The target is the plasmid stabilization system protein ParE from Mucilaginibacter.

Target sequence: MIYEVIFRLKAEKDLEDIQDYYNKTLPILTDKFFLEFFGTMKFVEREPQLFQIRYQSIRIAPLYQFPYGIHYKEAKNKIIVYRVLHTKRYFK

Starting minibinder: EPSALPAKLLARLKKILKKNGIDVDDDDDDDDDDDEYGVTLEQMKKFFSVMRKEGRGSSMSSSQFRQMMRLFRALRKKLKAAQ

Predicted structure:
């Protein structure tokens, strides 16, 4: 079963900021980041309970090559991505 | 010219949405907190797939990213209302 995944506006803003950051640093990293991001989301959309709850029903799926985590929760057969945060910014 | 390609795509999407009764302007189009939800993963994947095909080694600007997400969100909202 594949869950419908919806981003919160704040999560979209997080991704926008990440894109802007890597575009200013080295644009090839932007492409690599989103490739891994979507690869990680494949696990989340198919097995949302794969990653343990970290706070307030929020689970974190970490990226391996980039210091970011996908903060999400399952709600009514959907997955809501709350934030995409740098590991040093978790829980804020 | 990669920034011109996203602008062309934005214009096409705005025209399609307008034809379907959705008027998306550059101002904040959120009227309340119920609009805190954005695009779906499917829309995000499609957006990046299209950008990869049309972009030649350059990424879209932050403002173009934000504008595109607003357009996809408006489309999803309209399609949901039509169910």
């Amino acid at each position: 079963m594949i869950y419908e995944v919806i981003f919160r506006l704040k999560a979209e803003k997080d991704l926008e900021d990440i894109q802007d950051y890597y575009n200013k640093t080295l644009p090839i990293l932007t492409d690599k980041f989103f490739l891994e991001f979507f690869g990680t989301m494949k696990f989340v959309e198919r097995e949302p309970q794969l990653f343990q709850i970290r706070y307030q029903s929020i689970r974190i799926a970490p990226l391996y090559q980039f210091p970011y985590g996908i903060h999400y929760k399952e709600a009514k057969n959907k997955i809501i991505v709350y934030r995409v945060l740098h590991t040093k910014r978790y829980f804020k | 010219e990669p920034s011109a390609l996203p602008a062309k795509l934005l214009a096409r999407l705005k025209k399609i949405l307008k034809k379907n009764g959705i008027d998306v302007d550059d101002d904040d189009d959120d009227d309340d907190d119920d609009d805190e939800y954005g695009v779906t993963l499917e829309q995000m994947k499609k957006f990046f797939s299209v950008m990869r095909k049309e972009g030649r080694g350059s990424s879209m600007s932050s403002s173009q990213f934000r504008q595109m997400m607003r357009l996809f969100r408006a489309l999803r909202k309209k399609l949901k209302a039509a169910q």

Nothing here is measured: every structure and every effect on binding is a model's prediction.

## Trial 1

For the Gly38Ala variant, we'd expect stronger binding than the starting design's. This binder loop glycine only grazes the target, whereas alanine's methyl packs against Ile6 in a target strand, probably adding useful hydrophobic contact. Binder Asp35 also reaches Ile6. The variant becomes the reference.

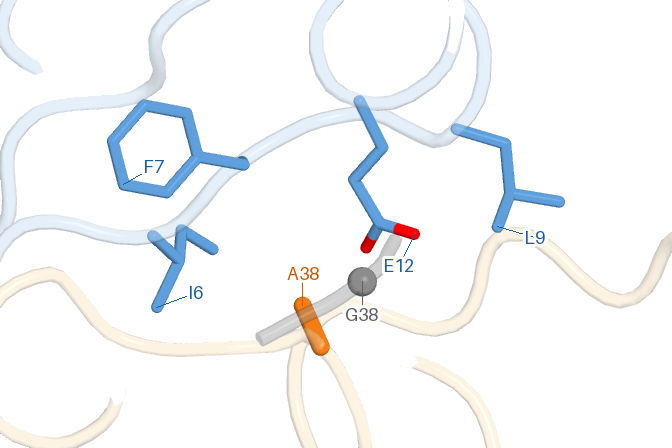
Gly38Ala near target Ile6, Phe7 and Glu12, with the old side chain gray, the new one orange and target residues blue. Dashes in these pictures mark polar contacts in a single prediction; the discussion ignores those that don't recur across predictions.

## Trial 2

Thr40Ser gets a predicted call of much worse. The binder's loop threonine only brushes target Glu4 through Phe7, yet the variant has no reliable placement on the target. Those light contacts don't explain the drop. Thr40 stays.

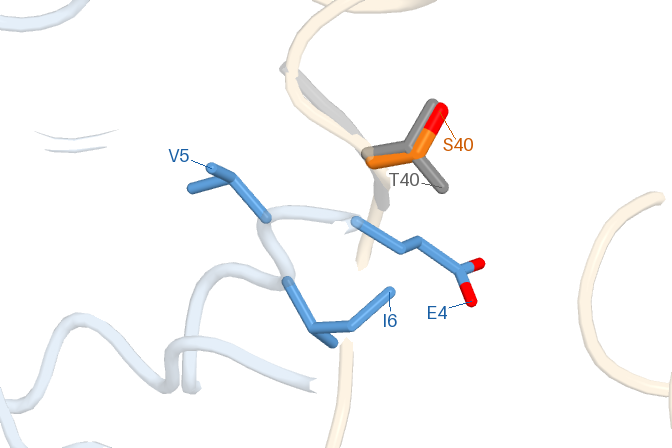
Thr40Ser beside target Glu4, Val5 and Ile6.

## Trial 3

The thing to know about Tyr37Asn, Lys45Arg, Arg56Lys and Ser62Arg is that together they strengthen the predicted interaction. In the binder's third helix, Ser62 hydrogen-bonds to target Glu16; arginine makes salt bridges to Glu16, Asp17 and Asp20, despite target Lys13 nearby. That charge match is a plausible cause, though it isn't isolated. Binder Arg45 keeps lysine's contacts with target Phe38 and Glu45, and positions 37 and 56 make little or no contact. All four carry forward.

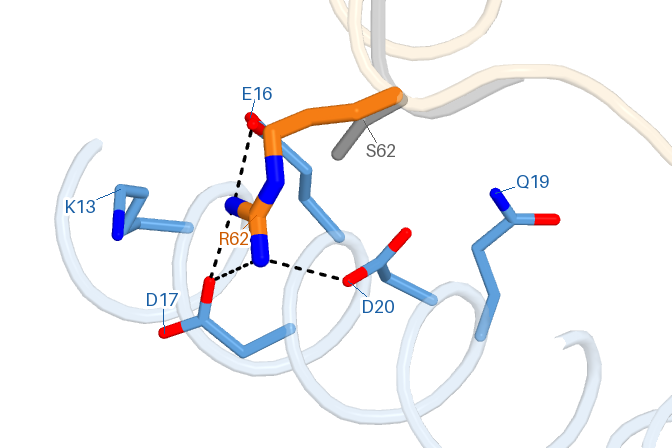
Ser62Arg with target Lys13, Glu16, Asp17 and Asp20.

## Trial 4

With Ala38Ser and Gly57Ile, modelled binding is enhanced. Binder Ser38 still packs on target Ile6, and its hydroxyl adds a hydrogen bond to target Arg8. In another binder loop, Ile57 packs on target Phe34 and bonds through its backbone to Asp31, which glycine only skimmed. Neighbouring Ser58 gains contacts with target Asn23, Pro27 and Thr30. Either replacement could be responsible, and both are kept.

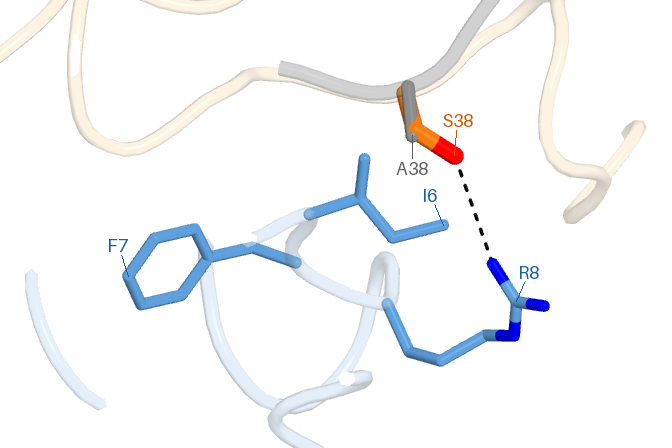
Ala38Ser beside target Ile6, Phe7 and Arg8.

## Trial 5

Combining Ser38Ala, Val39Ile, Thr40Asn and Arg76Met, we'd expect far weaker binding than the reference's. No dependable complex emerges, so the new contacts are unknown. Alanine cannot supply Ser38's hydrogen bond to target Arg8, nor methionine Arg76's salt bridge to target Glu4. The other replacements might disturb the loop where binder Val39 pairs backbones with target Phe7. None is kept.

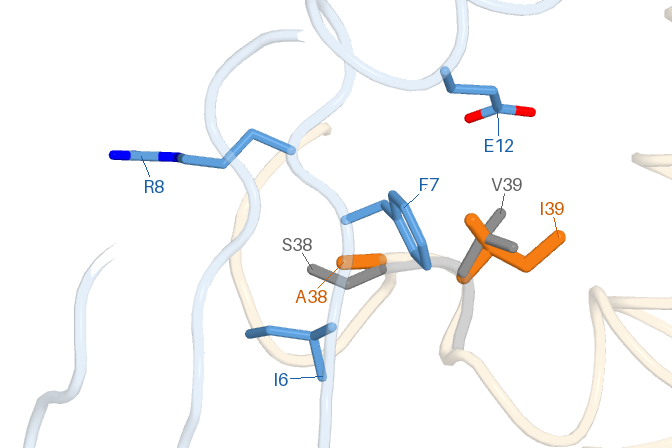
Val39Ile and Ser38Ala near target Ile6, Phe7, Arg8 and Glu12.

## Trial 6

For Phe48Val with Arg52Lys, the computed call is worse. Phe48, in the binder's second helix, packs on both Phe34 and Phe38 of the target. Valine reaches only Phe38, probably leaving this aromatic patch underfilled. Binder position 52 also loses a glancing contact with target Leu35. The reference stands.

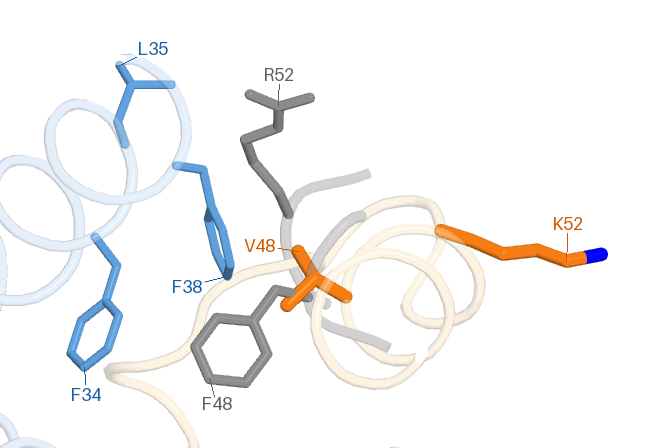
Phe48Val and Arg52Lys facing target Phe34, Leu35 and Phe38.

## Trial 7

Ser38Gly and Arg45Lys together weaken the predicted interaction. Glycine gives up both the packing on target Ile6 and the hydrogen bond to target Arg8. Binder Lys45 retains the salt bridge to target Glu45 and adds packing on Phe38, so position 38 is the likelier cause, in line with trial 1. Both are dropped.

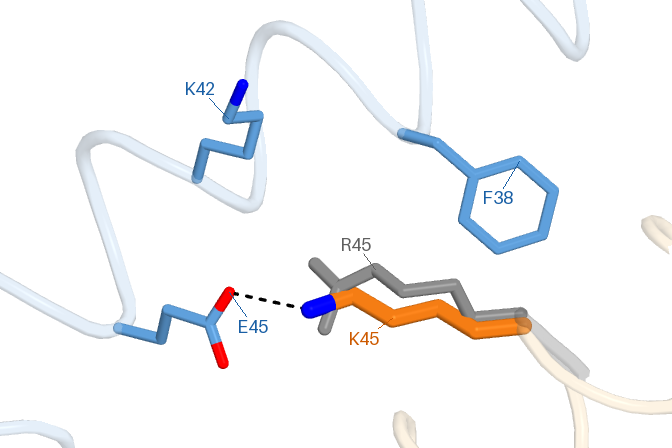
Arg45Lys with target Phe38, Lys42 and Glu45.

## Trial 8

In the Ser61Asn, Met69Asp mutant, predicted binding is sharply diminished, with no trustworthy bound arrangement. In the reference, binder Ser61 just brushes target Gln19, and Met69 sits lightly against target Glu12 and Leu15. A carboxylate between an acid and a hydrophobic side chain could be costly, but Asn61 may contribute too. Neither is retained.

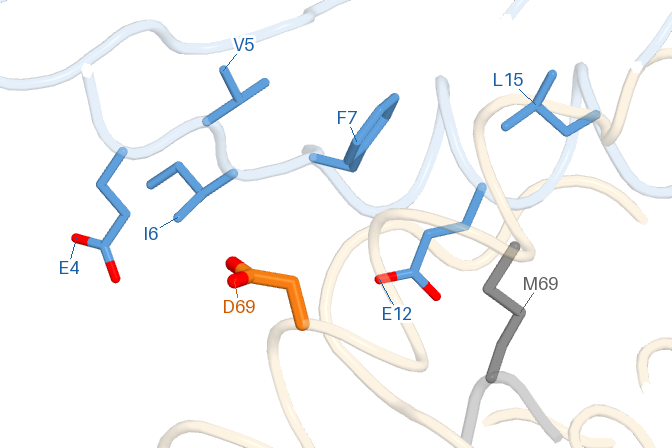
Met69Asp, laid onto the earlier design's pose, near target Glu12 and Leu15.

## Trial 9

For Thr40Ser plus Ala74Met, we'd expect stronger binding than the reference's. Binder Ser40 grazes the same target residues as threonine, and position 74, in the third helix, has no steady target contact either way. Binder Lys80 gains a salt bridge to target Glu4. Thr40Ser alone fared very badly in trial 2, so its effect seems to depend on the surrounding sequence, in a way the contacts don't explain. Both carry forward.

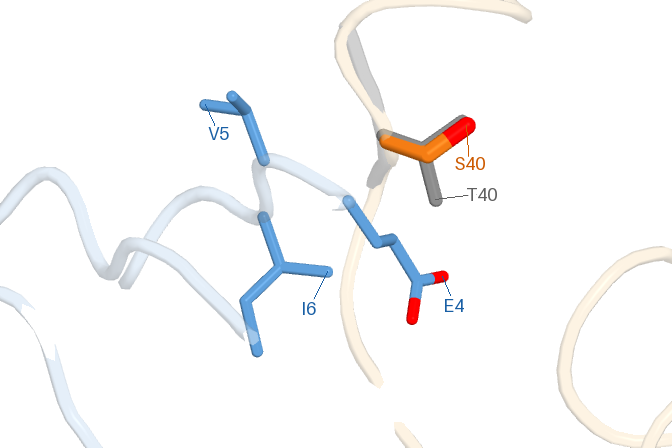
Thr40Ser next to target Glu4, Val5 and Ile6.

## Trial 10

Leu5Val with Asp34Ser gets a predicted call of better. Position 5, in the binder's first helix, makes no lasting target contact, and loop position 34 only skims target Arg8 before and after. The contacts offer no explanation for the gain. This is the new reference.

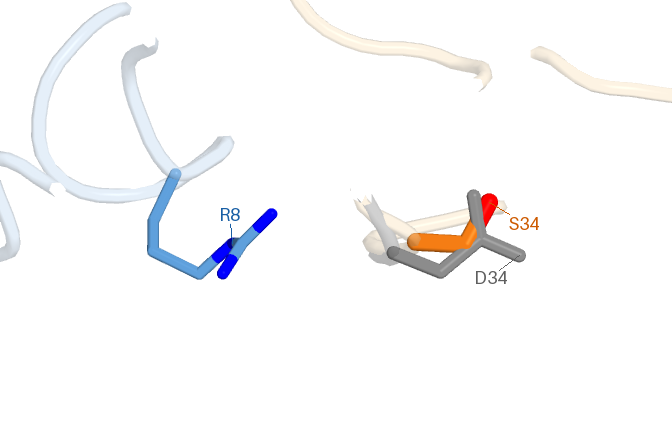
Asp34Ser near target Arg8.

## Trial 11

What matters about Ser38Ala with Phe48Met is that the pair weakens the modelled interaction. Binder Ala38 keeps the packing on target Ile6 but loses the hydrogen bond to Arg8. Met48, like valine earlier, holds target Phe38 and misses Phe34. Either loss could matter, and the reference is unchanged.

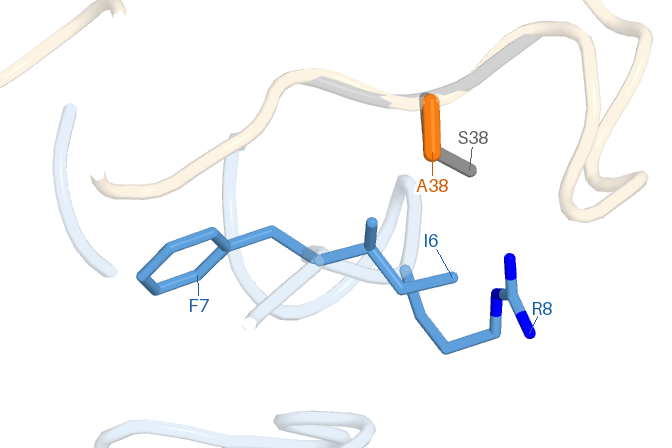
Ser38Ala alongside target Ile6, Phe7 and Arg8.

## Trial 12

With Phe48Met and Arg76His, computed binding is greatly diminished. Binder Met48 again misses target Phe34. In the third helix, Arg76's salt bridge to target Glu4 becomes a hydrogen bond from histidine. Histidine is shorter and mostly neutral, so lost charge pairing may compound the lost packing. Both are discarded.

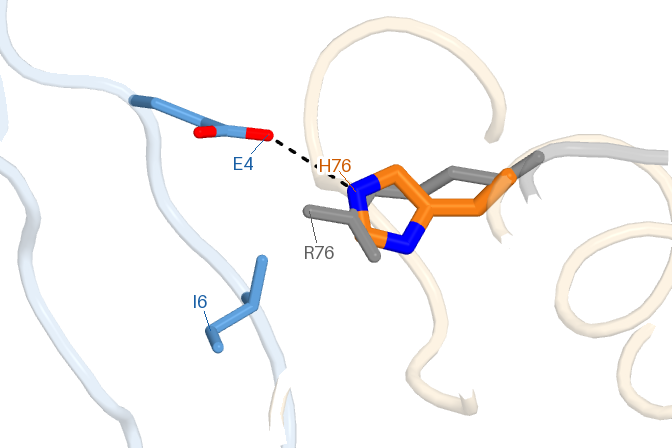
Arg76His near target Glu4 and Ile6.

## Trial 13

For Lys15Ala with Phe48Met, we'd expect weaker binding than the reference's. Binder position 15, in the first helix, has no steady target contact with either side chain, while Met48 once more lacks contact with target Phe34. That recurring loss suggests the phenyl ring matters, although position 48 is never changed alone. The reference stays.

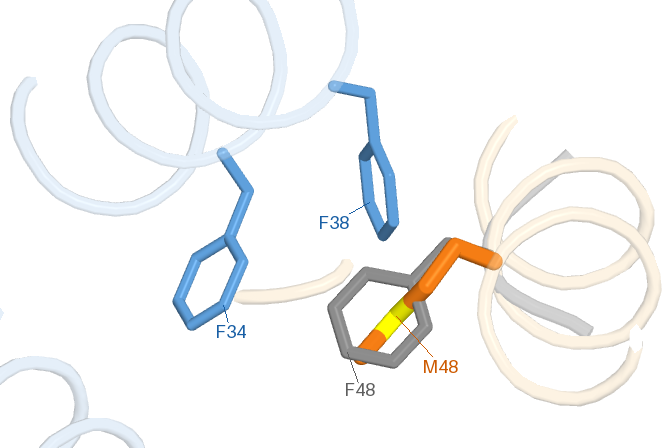
Phe48Met facing target Phe34 and Phe38.

## Trial 14

For Ser40Thr, Ile57Gly, Met60Phe and Gln67Thr together, the predicted call is much worse. Binder Gly57 loses isoleucine's hold on target Asp31 and Phe34, and Ser58 lets go of target Asn23 and Pro27. Binder Phe60 keeps the backbone hydrogen bonds to target Gln19 and Asn23 and adds packing on Gln19, while contacts at positions 40 and 67 are unchanged. A loosened loop around position 57 is the likeliest explanation. All four are dropped.

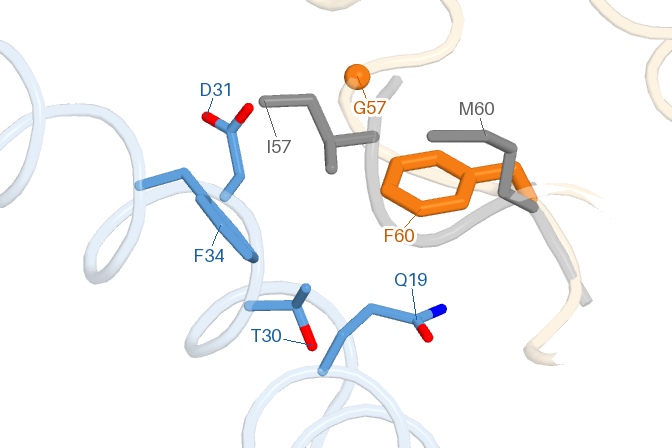
Met60Phe and Ile57Gly with target Gln19, Thr30, Asp31 and Phe34.

## Trial 15

Asp32Ala and Arg62Pro jointly weaken the predicted interaction. Binder position 32 only grazes target Leu9 either way. Pro62 still packs on target Glu16 and Asp20, but the salt bridges to them and to Asp17 vanish, suggesting that this acidic patch favors charge as well as packing. Neither replacement is kept.

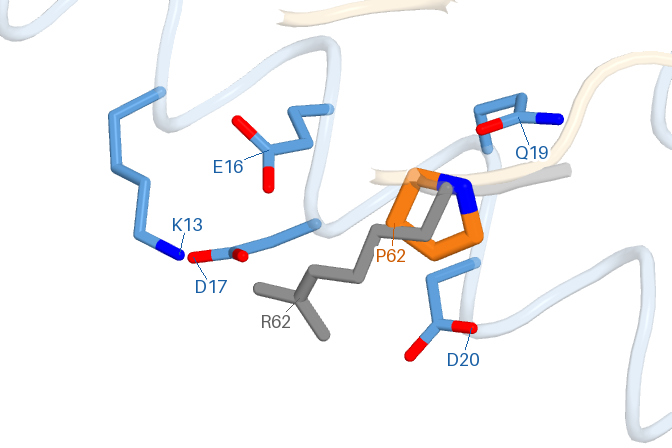
Arg62Pro with target Lys13, Glu16, Asp17 and Asp20.

## Trial 16

In the Asp30Trp, Asp33Gln mutant, modelled binding is strongly diminished. Binder loop residue Asp33 packs on target Arg8 and Leu9, forms a salt bridge with Arg8 and hydrogen-bonds to Leu9's backbone. Glutamine, longer and uncharged, manages only a backbone hydrogen bond with Arg8. Trp30 skims Leu9 just as aspartate does, and binder Arg73 loses its packing there. Position 33 looks the more likely cause. The reference holds.

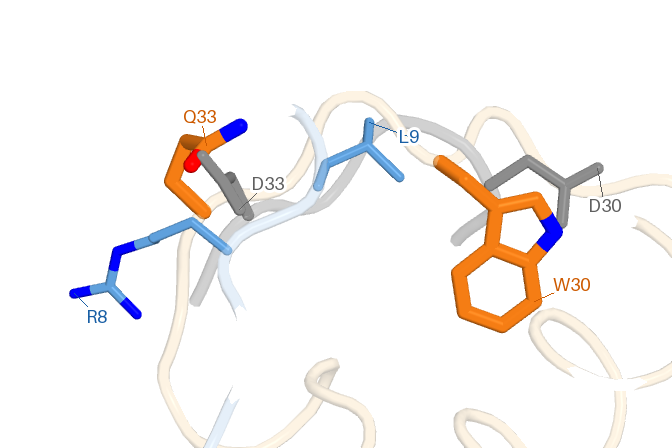
Asp33Gln and Asp30Trp beside target Arg8 and Leu9.

## Trial 17

For Asp33Asn with Lys80Arg, we'd expect binding to fall below the reference's. Binder Asn33, shaped like aspartate, preserves the contacts with target Leu9 but loses those with Arg8, including the salt bridge. Binder Arg80 still pairs with target Glu4 but sits near the like-charged target Lys78. Either change in electrostatics could cost binding, and neither is kept.

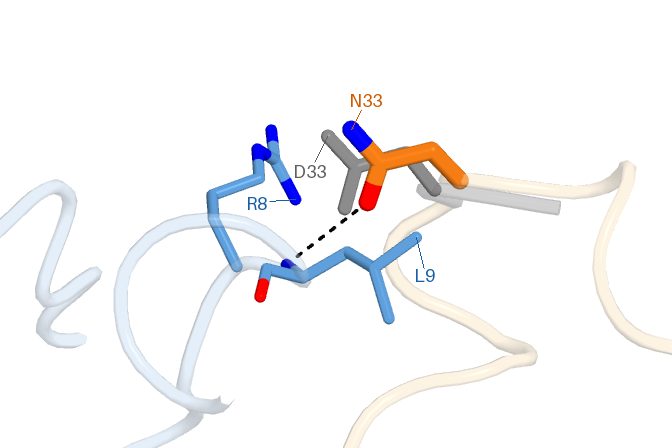
Asp33Asn beside target Arg8 and Leu9.

## What the predictions favor

The best design comes from trial 10, with a confidently modelled interface and much better predicted binding than the start.

Final sequence: EPSAVPAKLLARLKKILKKNGIDVDDDDDDDDDSDENSVSLEQMRKFFSVMRKEGKISSMSRSQFRQMMRLFRMLRKKLKAAQ

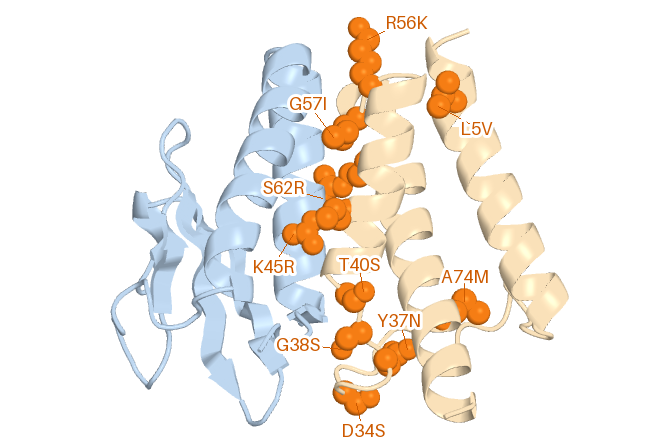
The final complex, with the target pale blue, the binder pale orange and side chains that differ from the start as orange spheres.

The predictions favor a hydrophobic centre with matched charges around it. Binder Val39 and Leu41 pair backbones with target Phe7 and Val5, while Leu41, Met44, Phe48, Ile57 and Phe65 cover the nonpolar surface that includes target Phe7, Leu15, Phe34 and Phe38. An aromatic ring at 48 and a bulky hydrophobic residue at 57 appear to suit target Phe34. Binder Ser58 and Met60 add backbone hydrogen bonds along the target's helical surface.

Target Arg8 favors acids at binder positions 33 and 35, plus serine at 38, which also packs on target Ile6. The target's acids favor positive partners: binder Arg62 for Glu16, Asp17 and Asp20, Arg66 for Glu16, Arg73 for Glu12, Arg45 for Glu45, and Arg76 and Lys80 for Glu4.

The models argue against glycine at binder position 38 or 57, valine or methionine at 48, neutral residues at 33, 62 or 76, and possibly an acid at 69. Most of this evidence comes from combined replacements, so the preference at any one position remains an inference.